Designing a minibinder against an ADF-H domain protein

The target is an ADF-H domain-containing protein from Sar: MLGVQTVDDCVTTYNNMKLKHNHRYIIYSIKDNKTIEIEKQADKSKTYDDFLKELPEEEPRYAVVDVPYDTDDGRPQSKLVFFFWAPDTAKVKPKMVYASSKDILKKKLEGLAKEIQANDVSELAYDNVVTELKRK

The starting design is a 90-residue helical minibinder: NRRIRRLRREIERGRREARDHEVRRKFRNLVNDIRILAAYFEEVEEYYRGRGSREARREYREEQEDIEHLHHILQEVFEEARRLRRELEN

Here is the predicted structure of the unmutated complex.
């Protein structure tokens, strides 16, 4: 659309995450306003808080996170959540490029439970995210 | 511009009317997307207002290509908003 493309390993790595449960998170960035690439990836030794620490304060990113939580009756569960990190502190044109390119990546990632867009870190607080995952 | 403001109002109305949390979240995501697009159009308009230098006109032509792509993206946001609105009517 804007000519932004995904590198093949963006989807391949996500499919491994989904099928093999081998990642805590994948963080994507757009290079040169043209290419969506994996910037960082992490195995299950990393936590949700580790994911938050990897997000740049003033730049947008996409991510997929395997979010672990307990159901109301105490059973462990997890969901694959797509994040569009678009902080209020980021410059407008980078945010526009990410917003307009989001569907190029997201359409290739099957099996996502939720999409969360966040403008500040408080919206990404673990408790807030889990609350959203528990809603119908 | 007027199309963006109209679309924003339609999406916000859908968000207020939606009772299903998932539908409401989808409208919230669309509101955020529109906000970003509107901010970009305002920034471009304000930056180039009153500038007539050769360098500024060259920069503006380059932004025109991005603006044309954004009109396409805006159309996609509009189509999604219409789809979600039809879900509310059922």
């Amino acid at each position: 659309m804007l000519g932004v493309q995904t590198v093949d390993d963006c989807v391949t790595t996500y499919n491994n995450m989904k099928l093999k449960h081998n990642h805590r998170y994948i963080i994507y960035s757009i290079k040169d306003n043209k290419t969506i690439e994996i910037e960082k990836q992490a195995d299950k030794s990393k936590t949700y808080d580790d994911f938050l620490k990897e997000l740049p304060e003033e730049e947008p990113r996409y991510a997929v996170v395997d979010v672990p939580y307990d159901t109301d009756d105490g059973r462990p569960q997890s969901k694959l959540v797509f994040f569009f990190w678009a902080p209020d502190t980021a410059k407008v044109k980078p945010k526009m490029v990410y917003a307009s390119s989001k569907d190029i990546l997201k359409k290739k990632l099957e099996g996502l439970a939720k999409e969360i867009q966040a403008n500040d870190v408080s919206e990404l607080a673990y408790d807030n995210v889990v609350t959203e995952l528990k809603r119908k | 511009n007027r199309r963006i403001r109209r679309l924003r109002r339609e999406i916000e109305r859908g968000r207020r009317e939606a009772r299903d949390h998932e539908v409401r979240r989808k409208f919230r995501n669309l509101v955020n997307d529109i906000r970003i697009l509107a901010a970009y159009f305002e920034e471009v308009e304000e930056y180039y207002r009153g500038r007539g230098s050769r360098e500024a006109r060259r920069e503006y032509r380059e932004e025109q290509e991005d603006i044309e792509h954004l009109h396409h993206i805006l159309q996609e946001v509009f189509e999604e908003a219409r789809r979600l609105r039809r879900e509310l009517e059922n």

The binder's second and third helices lie against the target. Binder residues Ile36, Tyr40 and Leu70 gather around the target's Met96, while Ala39 and Glu43 rest on the target's Val92. Salt bridges flank this patch, joining the binder's Glu22, Arg25 and Asp33 to the target's Lys114, Glu132 and Lys102, respectively.

Every structure and binding outcome here comes from computation, not experiment. Each candidate carries mutations in the binder and is compared with the parent sequence, the best design so far.

1. What does E43L, in helix 2, do? It is predicted to weaken binding. Glu43 packs against the target's Val92, which might seem to invite leucine, but the candidate has no reliable docked structure to explain the result. The parent sequence stays.

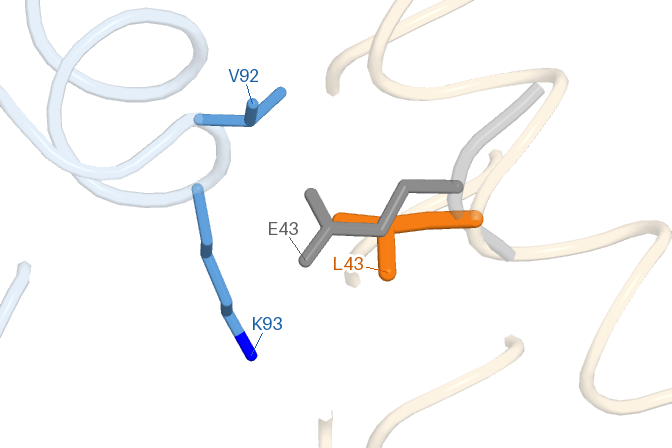
E43L near target Val92 and Lys93, with the old side chain gray, the new one orange and target residues blue. Only one of the repeated predictions is pictured each time, with dashes for its possible hydrogen bonds; the text goes by what most predictions agree on, which may be fewer bonds.

2. How does I36M fare in the same helix? Computed binding goes down sharply, and the mutation is dropped. Ile36 nestles among the target's Phe84, Lys95, Met96 and Ala99, whereas the methionine version cannot be placed with confidence. A compact, branched side chain may fit here better than a long, flexible one.

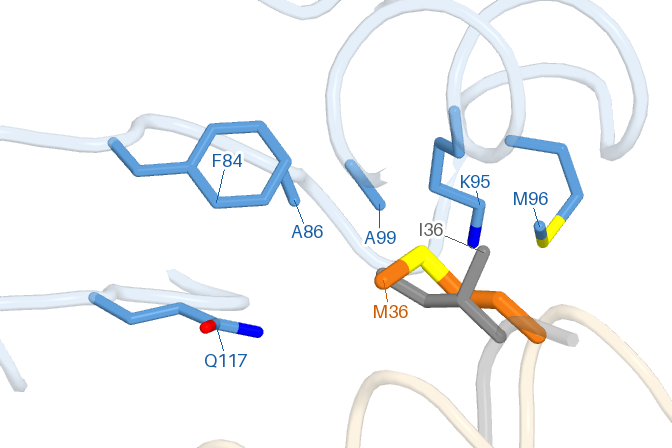
I36M with target Phe84, Lys95, Met96 and Ala99.

3. What happens when R25E, N32T and L70F come together? The candidate is predicted to bind far more weakly and is set aside. In the parent sequence, Arg25 pairs with the target's Glu132, Asn32 grazes its Gln117 and Asn119, and Leu70 packs on its Met96. Reversing the charge at 25 could create repulsion, but the new pose is uncertain and no mutation is isolated.

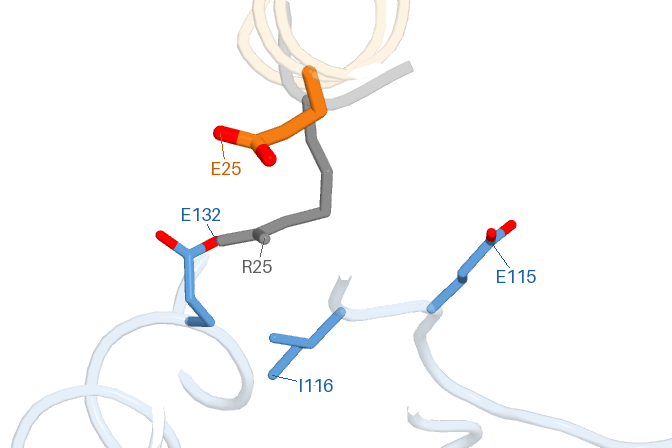
R25E with target Glu115, Ile116 and Glu132.

4. What about I36K? It is predicted to weaken binding greatly, so isoleucine stays. No trustworthy pose emerges. Lysine would bring a positive charge into largely nonpolar surroundings beside the target's Lys95, and it shares methionine's long, unbranched shape.

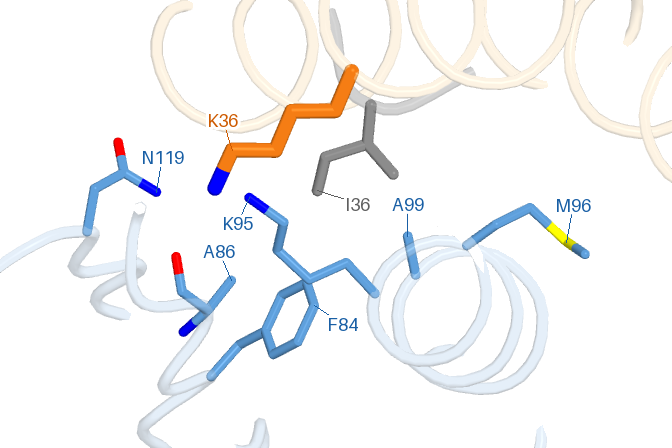
I36K, laid onto the earlier design's pose, with target Phe84, Lys95, Met96 and Ala99.

5. How do N29Y, N32L and D33Y affect helix 2? Computed binding falls steeply, and none is kept. The original polar residues all lie by the target's Gln117, and Asp33 both hydrogen-bonds to it and pairs with the target's Lys102. Bulkier, greasier replacements may suit this polar surface poorly, though the candidate gives no dependable structure to check.

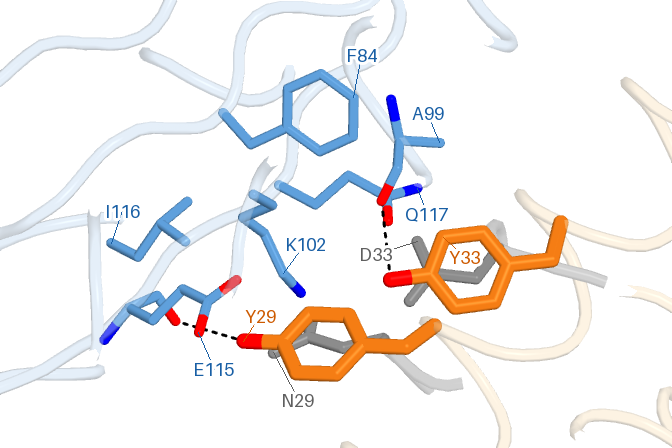
N29Y and D33Y with target Lys102, Glu115 and Gln117.

6. What does V77F do in helix 3? It is predicted to strengthen binding greatly, and this candidate becomes the parent sequence. Val77 has no lasting target contact, and Phe77 only brushes the target's Ala99. Elsewhere, the binder's Asp33 and Leu37 now pack on target Ala99 and Met96, respectively. Binder Glu76 no longer lies near the like-charged target Asp103, and binder Ile36 leaves target Phe84. The benefit may therefore come from a resettling of the helices.

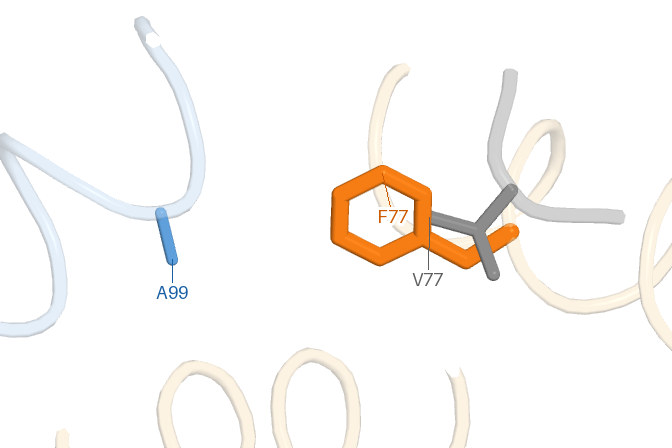
V77F with target Ala99.

7. And D66F, earlier in helix 3? Computed binding is about the same, so the mutation is not adopted. Asp66 now rests on the target's Met1 and Leu2. Phenylalanine keeps Met1 and trades Leu2 for Met96, while the binder's Ala18 meets the target's Lys136. These exchanges apparently even out.

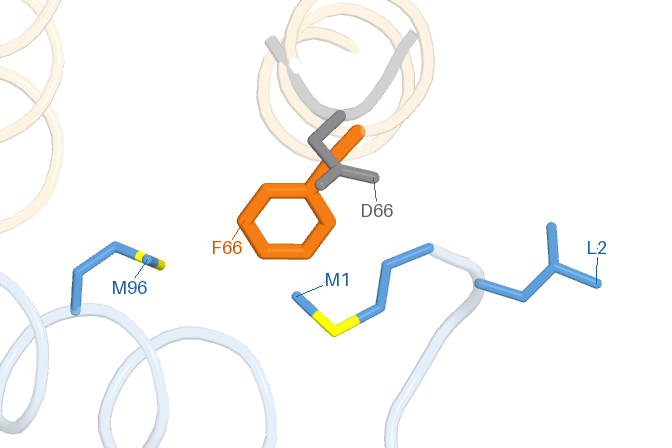
D66F with target Met1, Leu2 and Met96.

8. What if D66F is joined by N29D and E80R? The candidate is predicted to bind much more weakly and is discarded. Phe66 spreads across the target's Met1, Lys93, Met96 and Val97. Asp29 still packs on the target's Gln117 but sits near its Glu115, and Arg80, replacing a glutamate with no steady contact, approaches its Lys102. Both new charges thus meet like charges, and binder Ile36 also loses target Ala99. Any of these could contribute.

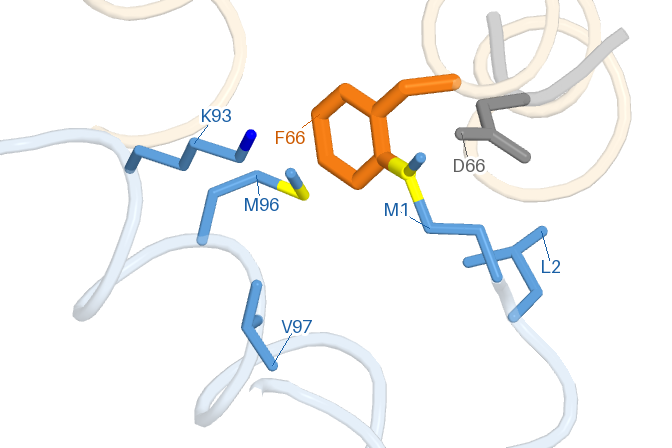
D66F with target Met1, Lys93, Met96 and Val97.

9. How much does I73V matter in helix 3? Predicted binding hardly changes, and the parent sequence stays. Both side chains pack on the target's Ser100, so isoleucine's extra carbon seems dispensable.

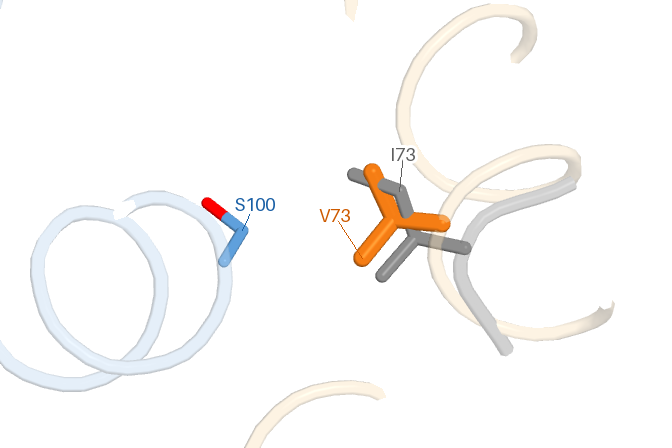
I73V with target Ser100.

10. What does E80R do alone? It leaves computed binding roughly level and is not carried forward. Unlike Glu80, the arginine reaches the target, this time forming a salt bridge with its Asp103. An ion pair at the rim may earn little because water already accommodates both charges. Neither E80R nor D66F alone reproduces the drop in candidate 8.

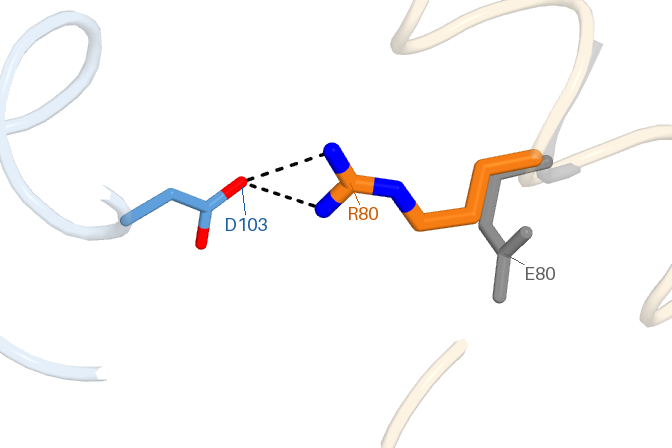
E80R with target Asp103.

11. How does the combination of N29D, D33N and F77E fare? It is predicted to bind more tightly and becomes the parent sequence. Asp29 keeps the packing on the target's Gln117. Asn33 keeps the hydrogen bond to that glutamine but gives up the target's Lys102 and Ala99. Glu77 leaves Ala99 too and lies near the target's Asp103, a like charge. Binder Leu70 gains Ala99 as binder Ile36 loses it, and binder Asp66 loses target Leu2. These contacts do not readily explain the gain, and this candidate cannot assign the credit.

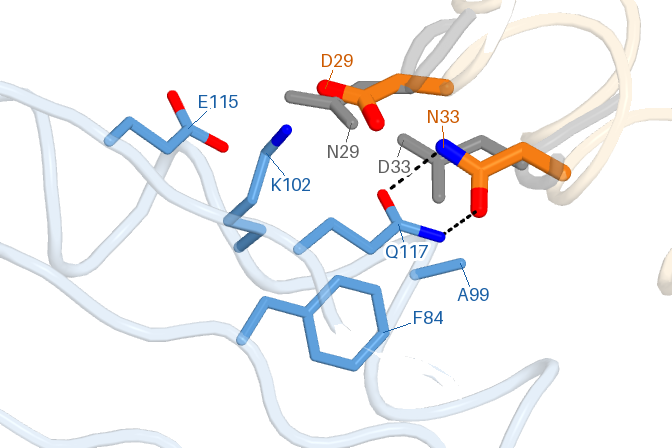
D33N and N29D with target Ala99, Lys102, Glu115 and Gln117.

12. What comes of I36Y? Computed binding goes down a long way, and the mutation is dropped. Tyrosine keeps isoleucine's packing on the target's Lys95 and Met96 and adds a hydrogen bond to its Asn119. The binder's Arg28 and Tyr40 also gain hydrogen bonds, while its Glu43 comes off the target's Val92. Taken with methionine and lysine, this suggests a snug site where a longer side chain costs more than extra bonds repay.

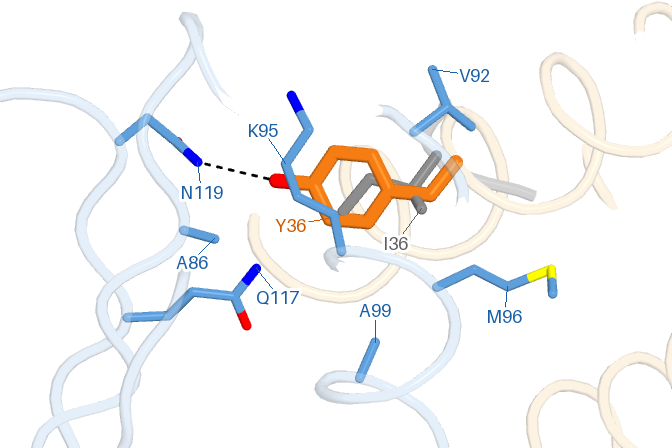
I36Y with target Val92, Lys95, Met96 and Asn119.

13. What does the reversal N33D do? It is predicted to weaken binding, so Asn33 stays. Aspartate keeps the hydrogen bond to the target's Gln117 and restores the salt bridge to its Lys102. This single change shows that the predictions prefer the neutral amide in this background, perhaps because stripping water from a carboxylate costs more than the bridge returns.

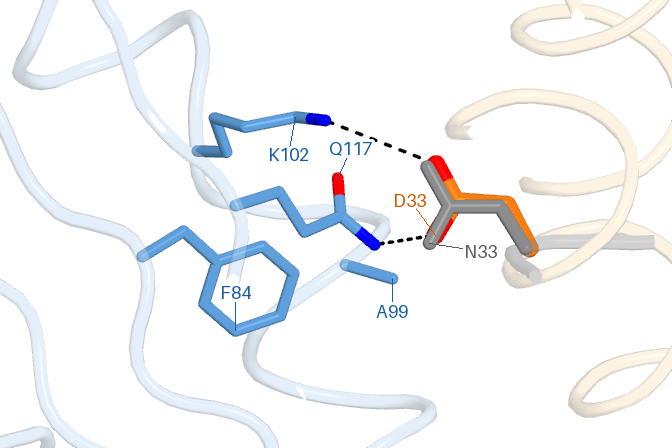
N33D with target Lys102 and Gln117.

14. How do N32I, D66F and L70A work together? Computed binding is essentially unchanged, and the parent sequence remains. Ile32 loses asparagine's hydrogen bond to the target's Asn119. Phe66 exchanges a backbone hydrogen bond and packing at the target's Met1 for packing on its Met96 and Val97. Ala70 keeps target Met96 but not Ala99, and binder Tyr40 loses Met96. The added ring may offset packing lost nearby.

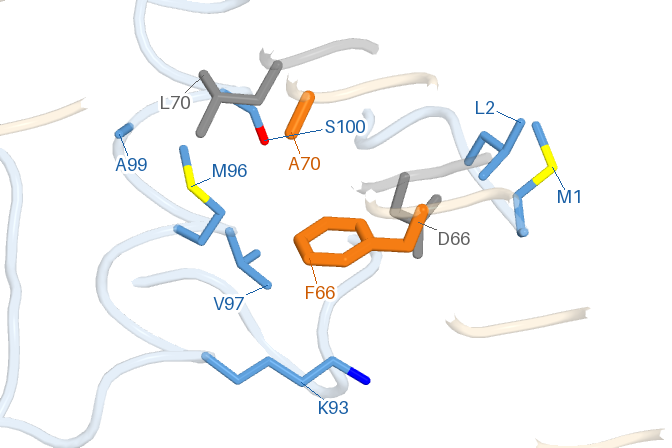
D66F and L70A with target Met1, Met96, Val97 and Ala99.

15. What about N32F, L70D and I73S? This candidate is predicted to bind far more weakly and is not kept. Phe32 packs on the target's Asn119 in place of hydrogen-bonding to it. Asp70 gains a hydrogen bond to the target's Ser100 but puts a charge against its Met96, and Ser73 scarcely reaches Ser100. Binder Tyr40 loses Met96 and hydrogen-bonds to target Lys93. Making the nonpolar face of helix 3 polar is a plausible cause, though it is not tested separately.

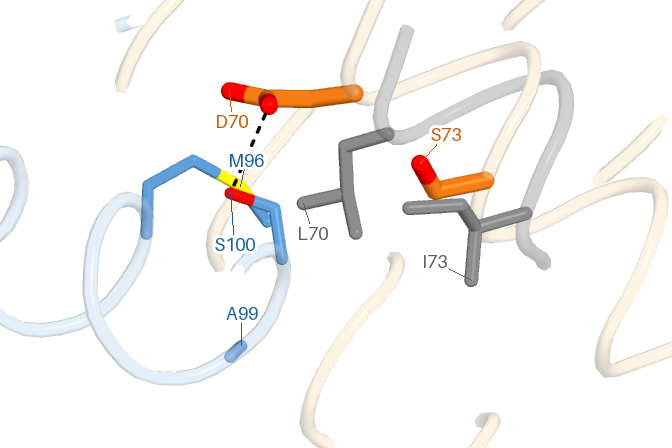
L70D and I73S with target Met96, Ala99 and Ser100.

16. What follows from R28L, D29E and A39N in helix 2? Computed binding drops heavily, and all are left behind. In the parent sequence, Arg28 skims the target's Gln117 and Glu123, Asp29 packs on that glutamine, and Ala39 sits on the target's Val92. Asparagine may be too large or polar beside the valine, but without a credible pose the cause stays open.

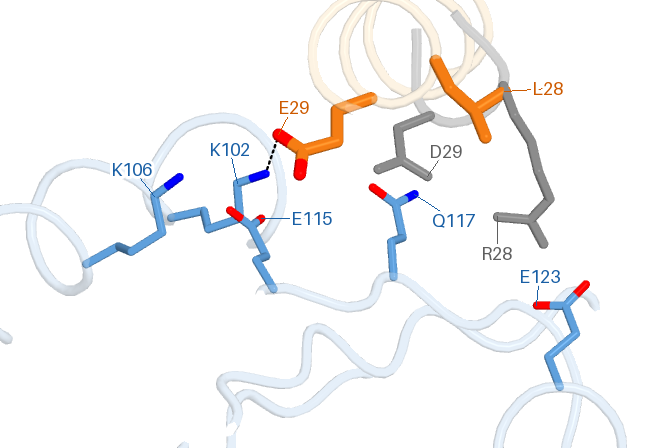
D29E and R28L with target Glu115, Gln117 and Glu123.

17. How do H21Q, L37V and E43L fare? They are predicted to weaken binding substantially, so the parent sequence holds. His21 packs and hydrogen-bonds with the target's Glu132 and Arg135, whereas Gln21 keeps only Arg135. The shorter Val37 no longer reaches the target's Met96, though Leu43 still meets its Val92. The binder's Glu22 and Arg25 also lose their salt bridges. The loss may be shared along the helix, and E43L is already unfavorable alone in the starting design.

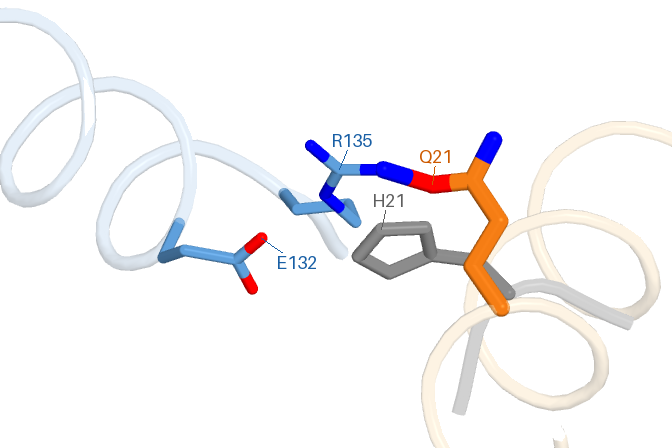
H21Q with target Glu132 and Arg135.

18. What does E77S do? Computed binding goes down sharply, and Glu77 stays. Serine makes no steady target contact and removes the like-charge pairing with the target's Asp103, so the contacts do not explain the result. Valine and serine each trail a larger residue here, hinting that this position helps set the binder's own shape.

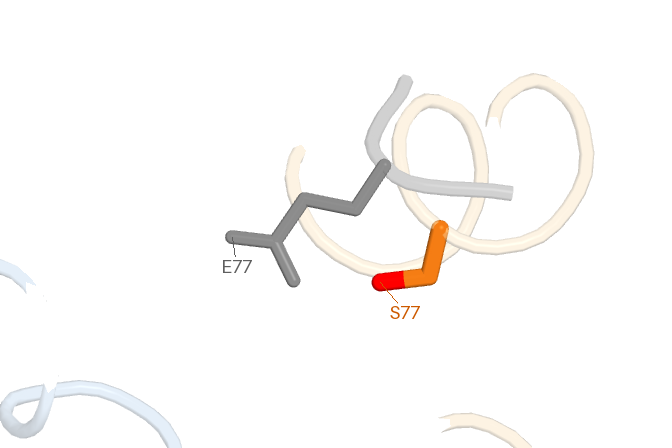
E77S, with the old binder laid onto the new pose and no target residue close enough to draw.

19. What happens with A39W, E43M and D66M? The candidate is predicted to bind much more weakly and is set aside. Trp39 and Met43 pack on the target's Val92, as their predecessors do. Met66 gives up the target's Met1, including the backbone hydrogen bond, for its Leu2, Met96 and Val97. Tryptophan may crowd a spot that suits alanine, but the effects cannot be separated.

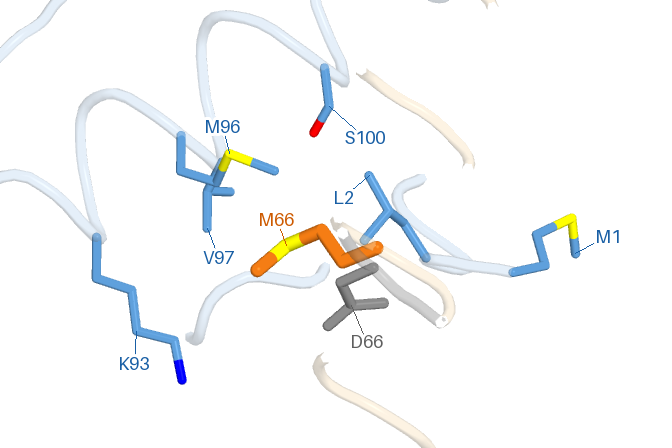
D66M with target Met1, Leu2, Met96 and Val97.

The best design overall is candidate 11, which carries N29D, D33N and V77E relative to the start. It has a confidently modelled interface and is predicted to bind far more tightly than the starting design: NRRIRRLRREIERGRREARDHEVRRKFRDLVNNIRILAAYFEEVEEYYRGRGSREARREYREEQEDIEHLHHILQEEFEEARRLRRELEN

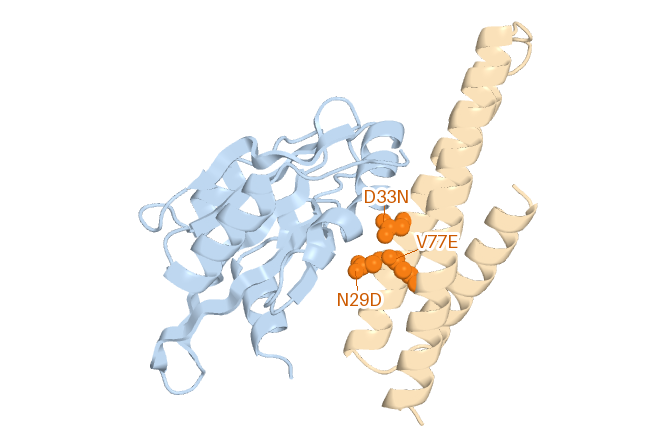
The whole final complex, with the target pale blue, the binder pale orange and side chains that differ from the start as orange spheres.

What does this target want from a binder? The predictions favor a closely fitted nonpolar center, with binder Ile36, Leu37, Tyr40 and Leu70 around target Met96. Position 36 does best with isoleucine and rejects methionine, lysine and tyrosine. Beside target Val92, the favored design keeps a small Ala39 and a polar Glu43. Binder position 73 accepts isoleucine or valine against target Ser100, and position 66 tolerates aspartate or phenylalanine.

Around that center, the predictions favor polar partners: binder Asp29 and neutral Asn33 at target Gln117, and binder Asn32 at target Asn119. The best design also retains binder His21, Glu22 and Arg25 against the target's Arg135, Lys114 and Glu132, and binder Glu63 against target Lys93. At binder position 77, phenylalanine outperforms valine and glutamate outperforms serine, despite little direct contact.

The predictions advise against burying charge in the nonpolar patch or loading the polar edge with bulky, greasy residues, though much of that evidence comes from combined mutations. They also caution against adding a salt bridge or hydrogen bond for its own sake, since new ones at binder positions 33, 36 and 80 bring no computed gain.